# Side-chain replacements in a nanobody against a molybdopterin synthase sulfur carrier subunit

The surface covered by this nanobody consists mostly of loops, bordered by helix and strand residues. It belongs to a bacterial molybdopterin synthase sulfur carrier subunit. All structures shown here, and all gains or losses in binding, come from computation rather than measurement.

Target sequence: MKVNVLYFAHLKTITQKKEEKIDLPNQSTLLELHQELKKKYPHFLDTPYLSAAINEAYTHFNTSLKEGDTVCFIPPVAGG

Starting nanobody: QVQLVESGGGSVQAGGSLRLSCAASGRTSSIYLMAWFRQAPGKERENVAVINVETGATYYAESVKGRFTISRDNAKNTVYLQMNSLKPEDTAVYYCAAATGAPHNQDFEKYADYWGQGTQVTVSS

Numbering runs sequentially along each chain, without an antibody scheme. Replaced residues always belong to the binder, and the partners they contact belong to the target. Each candidate is built on and compared with the baseline, the best design so far.

## 1. Glu54His/Asp107His

Glu54 in CDR2 packs against target His60 and Phe61, hydrogen bonding to His60 and the Phe61 backbone. Asp107 in CDR3 has no stable partner.

The pair is predicted to impair binding and is dropped. No reliable pose emerges, but losing the hydrogen bonds of Glu54 is a plausible cause.

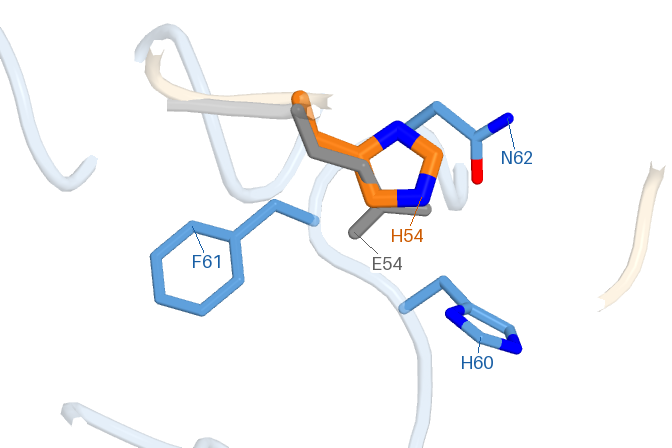
Glu54His near target His60, Phe61 and Asn62, with the old side chain gray, the new one orange and target residues blue. Each close-up shows one of several predicted models, with close polar atoms joined by dashes; the text counts only contacts that most of the models share.

## 2. Thr55Leu/Gln106Tyr

Thr55 in CDR2 rests against target Leu31 and Phe61, and Gln106 in CDR3 against Tyr49.

Computed binding is essentially unchanged, so the baseline stays. Leu55 meets His34, Leu50 and Phe61, Tyr106 adds Pro76, and binder Glu54 reaches Asn62. The extra contacts bring no evident net benefit.

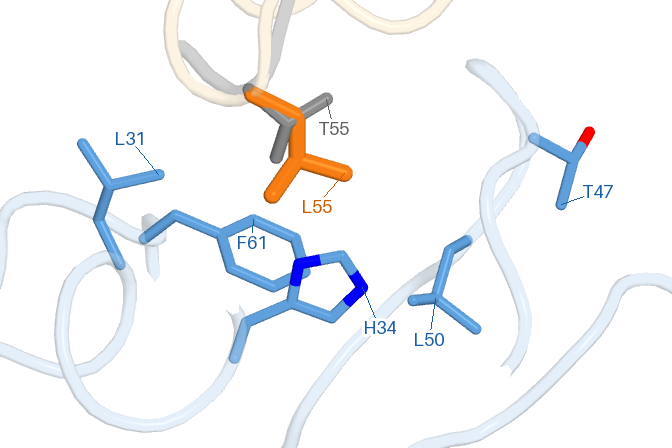
Thr55Leu among target Leu31, His34, Leu50 and Phe61.

## 3. Thr55Met/Asn105Met

Methionines replace Thr55, which touches target Leu31 and Phe61, and CDR3 Asn105, which grazes Tyr49, Pro76 and Val77.

The predicted effect is negative, and neither is kept. The complex is too uncertain for contacts to explain why.

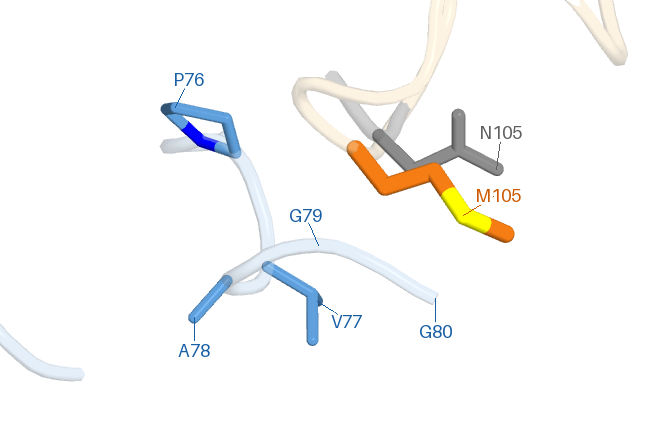
Asn105Met beside target residues Pro76 through Gly80.

## 4. Asn52Val/Phe108Thr

Asn52 in CDR2 lies against target Pro48 and hydrogen bonds to its backbone. Phe108 in CDR3 only brushes Tyr49.

Computed binding goes down sharply, and the candidate is discarded without a dependable pose. Valine's side chain cannot hydrogen bond, which may remove an anchor, although Thr108 could also contribute.

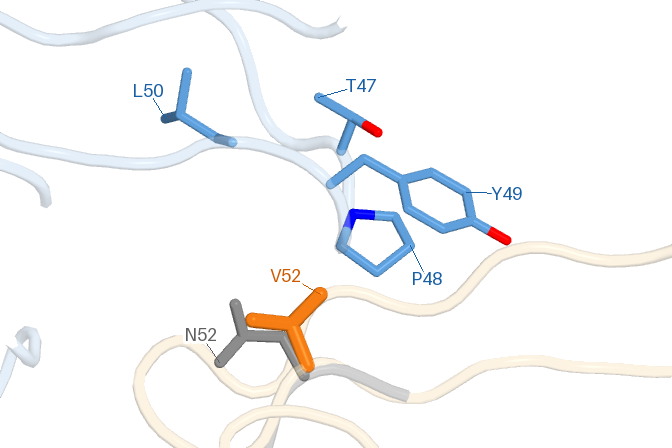
Asn52Val, overlaid on the earlier pose, near target Thr47 through Leu50.

## 5. Leu33Ile/Asn105Glu

Leu33 in CDR1 packs against target Pro48 and Tyr49, while Asn105 skims Tyr49, Pro76 and Val77.

Predicted binding holds about level, and the baseline remains. Ile33 loosens its contacts and Glu105 stays peripheral. Binder Pro103 gains packing against Ser51, and Gln106 a backbone hydrogen bond to Tyr49, perhaps offsetting that loosening.

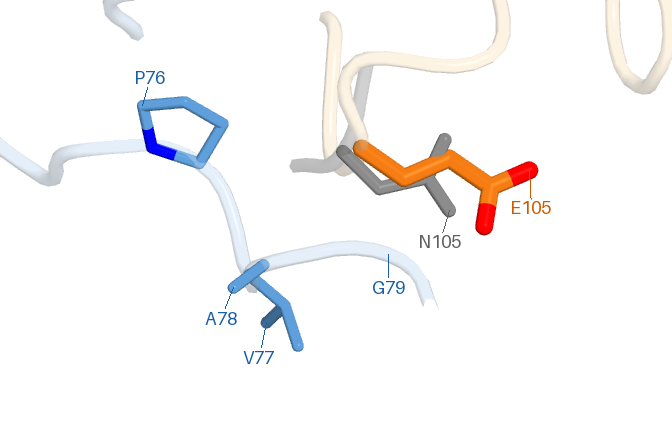
Asn105Glu near target Pro76 through Gly79.

## 6. Thr55Tyr/Ala57Asp

Both positions lie in CDR2. Thr55 contacts target Leu31 and Phe61, and Ala57 sits against Asp46, Thr47 and Pro48.

This combination is predicted to improve binding and becomes the baseline. Tyr55 packs against His34, Pro48, Leu50 and Phe61 and hydrogen bonds to the backbone of Thr47, Pro48 and Leu50. Asp57 forms a salt bridge with Lys38 and a hydrogen bond to the Thr47 backbone, despite the like charge of nearby Asp46. In CDR3, Ala102 now touches target Tyr58, and Asn105 touches Val77.

Tyrosine offers a ring for packing and a hydroxyl for exposed backbone, a combination that leucine and methionine lack. This may explain the gain, but the share due to Asp57 cannot be separated.

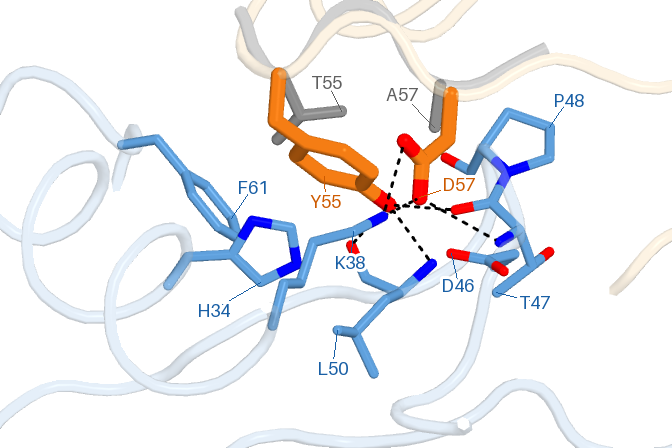
Thr55Tyr/Ala57Asp with target His34, Lys38, Asp46 through Pro48, Leu50 and Phe61.

## 7. Val50Tyr/His104Asn

Val50 in CDR2 packs against target Pro48 and Tyr49. His104 in CDR3 shares a backbone-to-backbone hydrogen bond with Val77.

The replacements are predicted to diminish binding greatly and are set aside. No credible pose results. Tyrosine may be too bulky for the space valine fills, though Asn104 could also disturb CDR3.

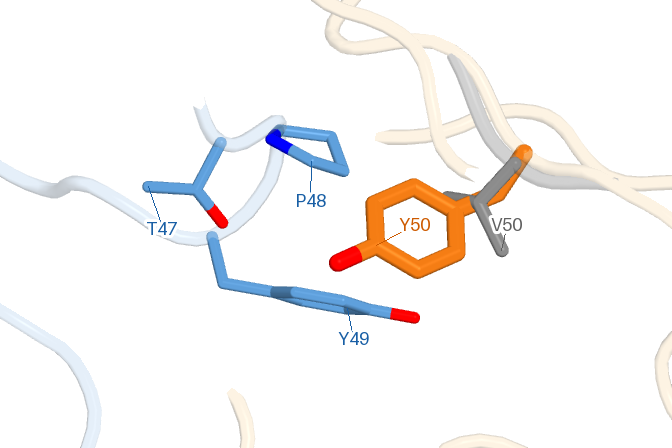
Val50Tyr, overlaid on the earlier pose, beside target Thr47, Pro48 and Tyr49.

## 8. Ala102Pro/Gln106Asp

In the baseline's CDR3, Ala102 touches target Tyr58, and Gln106 touches Tyr49 and Pro76.

Computed binding goes up, and both replacements are carried forward. Pro102 keeps the Tyr58 contact, while Asp106 keeps Tyr49 and hydrogen bonds to the Gly79 backbone. Proline may stiffen the loop in a useful shape. The Gly79 bond is absent from later models, making it a weaker explanation.

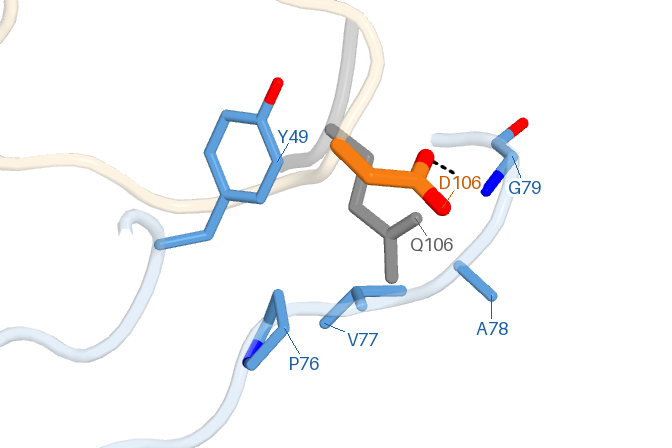
Gln106Asp near target Tyr49 and Pro76 through Gly79.

## 9. Tyr32Phe/Phe108Val

Tyr32 in CDR1 leans on target His60, and Phe108 makes glancing contact with Tyr49.

The predicted effect is neutral, leaving the baseline in place. Phe32 still meets His60, suggesting that the hydroxyl matters little, and Val108 packs against Tyr49.

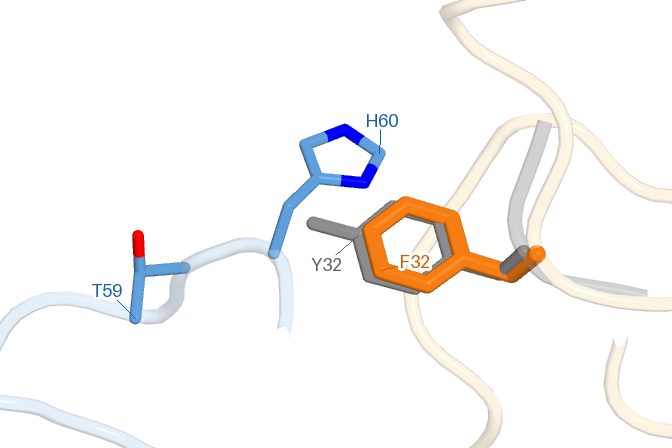
Tyr32Phe beside target Thr59 and His60.

## 10. Thr58Tyr/Phe108Val

Binder Thr58 in CDR2 lies at the fringe of target Pro48, as Phe108 does at Tyr49.

Together they are predicted to boost binding, giving a new baseline. Val108 again packs against Tyr49, while binder Tyr58 still only grazes Pro48. Since Val108 brought no gain alongside Phe32, the new tyrosine may contribute, but its contacts do not show how.

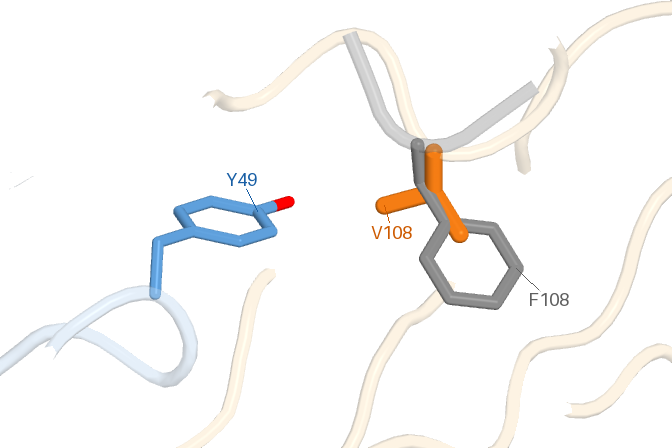
Phe108Val next to target Tyr49.

## 11. Tyr59Ile/His104Pro

Tyr59, at the end of CDR2, packs against target Pro48, and the His104 backbone bonds to Val77.

The predicted effect is strongly negative, and the pair is rejected. Both contacts survive, but their surroundings shift. Binder Tyr32 leaves His60 for the Leu50 backbone, Pro102 leaves target Tyr58 for Ser51, and Asp57 loses its Thr47 hydrogen bond, while Tyr55 gains one to the Tyr49 backbone. Proline's constraint or the lost ring may reseat the binder less favorably.

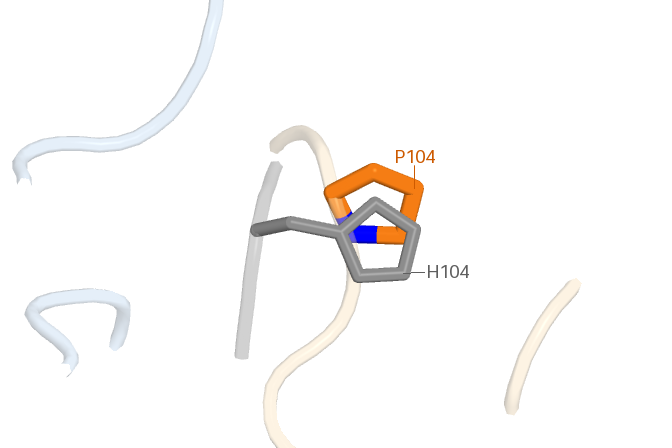
His104Pro, with no target residue near enough to be drawn.

## 12. Tyr59Arg/Asp106Tyr

Binder Tyr59 rests on target Pro48, and Asp106 on Tyr49.

Computed binding goes down steeply, so neither is retained. Arg59 still reaches Pro48, but Tyr106 moves to Pro76, and Val108 also loses Tyr49. Weaker packing around Tyr49 is a possible cause, as is removal of the ring at position 59.

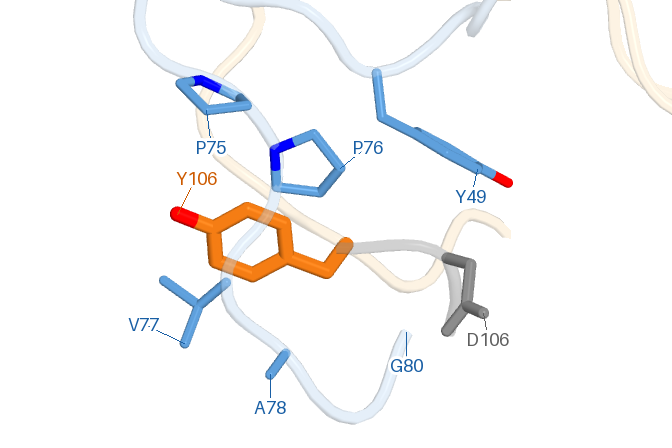
Asp106Tyr near target Tyr49, Pro75 through Ala78, and Gly80.

## 13. Tyr58Leu/Asp106Tyr

Binder Tyr58 brushes target Pro48, while Asp106 packs against Tyr49.

This pair is predicted to impair binding severely, and the baseline stands. Leu58 remains marginal and Tyr106 contacts Tyr49 and Pro76. Binder Tyr55 gains a hydrogen bond to the Tyr49 backbone, but Leu33 loses its Tyr49 contact.

Both candidates replacing Asp106 with tyrosine fare poorly, whereas tyrosine in place of glutamine seemed harmless in candidate 2. This suggests a benefit from aspartate in the present loop, although each candidate carries a second replacement.

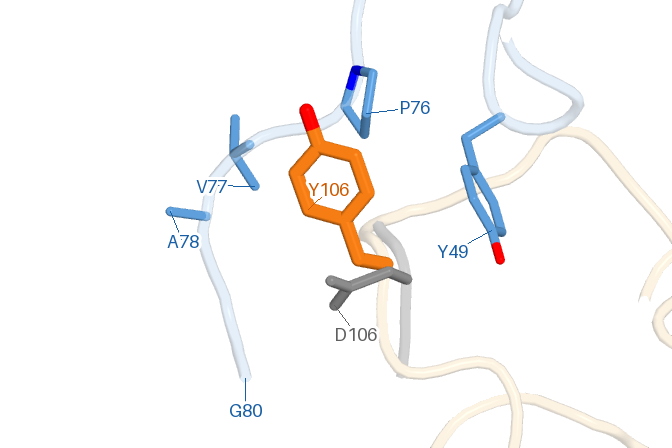
Asp106Tyr beside target Tyr49, Pro76 through Ala78, and Gly80.

## 14. Asp57Glu/Pro103Lys

Asp57 pairs with target Lys38 and contacts Thr47, close to Asp46. Pro103 in CDR3 packs against Tyr49 and hydrogen bonds through its backbone to Ser51.

A large drop in binding is predicted, and the candidate is dropped. Its placement is unresolved. Glutamate keeps the charge but may overreach, and lysine gives up proline's rigidity.

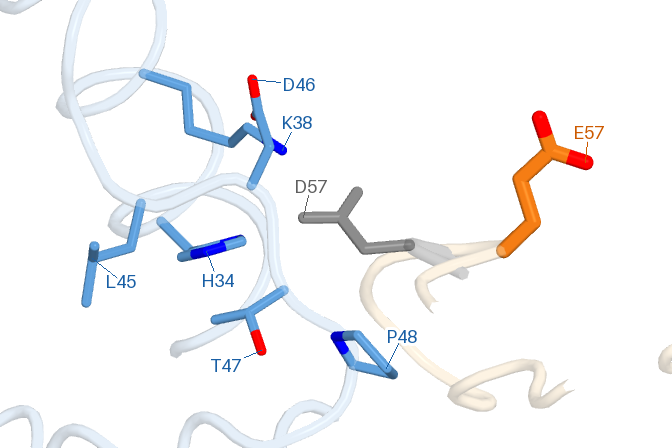
Asp57Glu, overlaid on the earlier pose, near target His34, Lys38 and Leu45 through Pro48.

## 15. Pro102Met/Pro103Met

These adjacent prolines contact target Tyr58 (Pro102) and Tyr49 and Ser51 (Pro103).

The methionines are predicted to diminish binding markedly and are not adopted. No trustworthy pose is found. Flexible side chains and a freer backbone probably fail to hold CDR3 in shape.

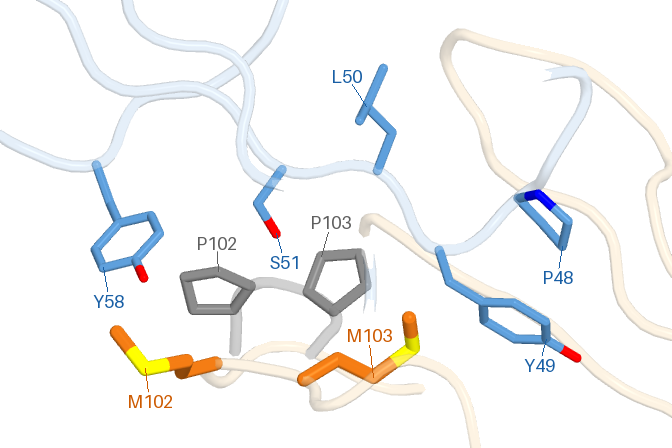
Pro102Met/Pro103Met, overlaid on the earlier pose, with target Pro48 through Ser51 and Tyr58.

## 16. Leu33Phe/Asp57Ser

Leu33 lies against target Pro48 and Tyr49, and Asp57 engages Lys38 and Thr47.

Computed binding falls substantially, leaving the baseline unchanged. The pose is uncertain, but serine cannot form the salt bridge, and phenylalanine may crowd Pro48 and Tyr49.

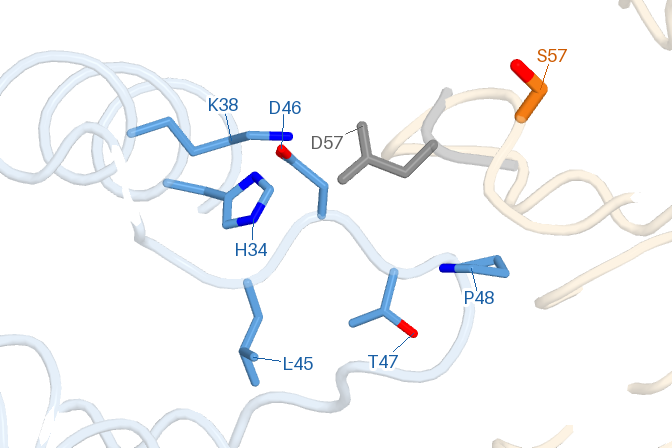
Asp57Ser, overlaid on the earlier pose, near target His34, Lys38 and Leu45 through Pro48.

## The final design and what the target favors

Candidate 10 is the overall best, carrying Thr55Tyr/Ala57Asp/Thr58Tyr/Ala102Pro/Gln106Asp/Phe108Val. It is predicted to bind far better than the starting nanobody, with moderate confidence in the modelled interface.

Final sequence: QVQLVESGGGSVQAGGSLRLSCAASGRTSSIYLMAWFRQAPGKERENVAVINVEYGDYYYAESVKGRFTISRDNAKNTVYLQMNSLKPEDTAVYYCAAATGPPHNDDVEKYADYWGQGTQVTVSS

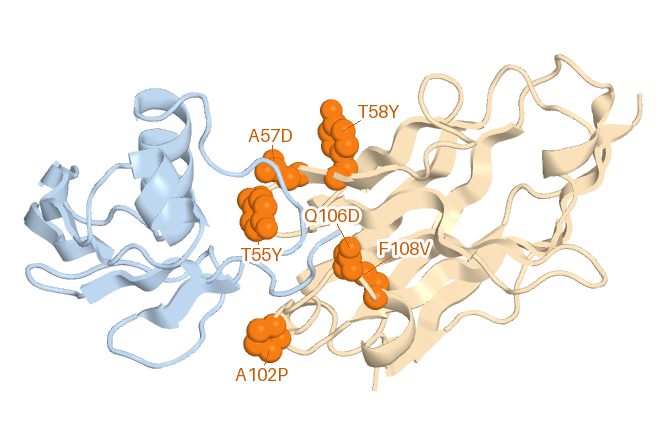
The final complex, with the target pale blue, the binder pale orange and side chains differing from the start as orange spheres.

The predictions favor close packing around target Pro48 and Tyr49, supplied by compact aliphatic residues at binder positions 33, 50 and 108 and by Tyr59. In CDR2 they favor Asn52 for the Pro48 backbone, Glu54 for His60 and Phe61, Tyr55 for combined packing and backbone hydrogen bonds, and a short acid at 57 facing Lys38. Binder position 32 suits an aromatic ring against His60, and tyrosine is preferred at 58 for unclear reasons. In CDR3 they favor prolines at 102 and 103, His104 beside target Val77, and Asp106 against Tyr49.

Because replacements came in pairs, single-position preferences remain inferences. The predictions argue against aromatic bulk at binder positions 33 and 50, exchanging Asp106 for tyrosine, replacing Tyr59, His104 or the paired prolines, and giving up the polar contacts at 52, 54 and 57.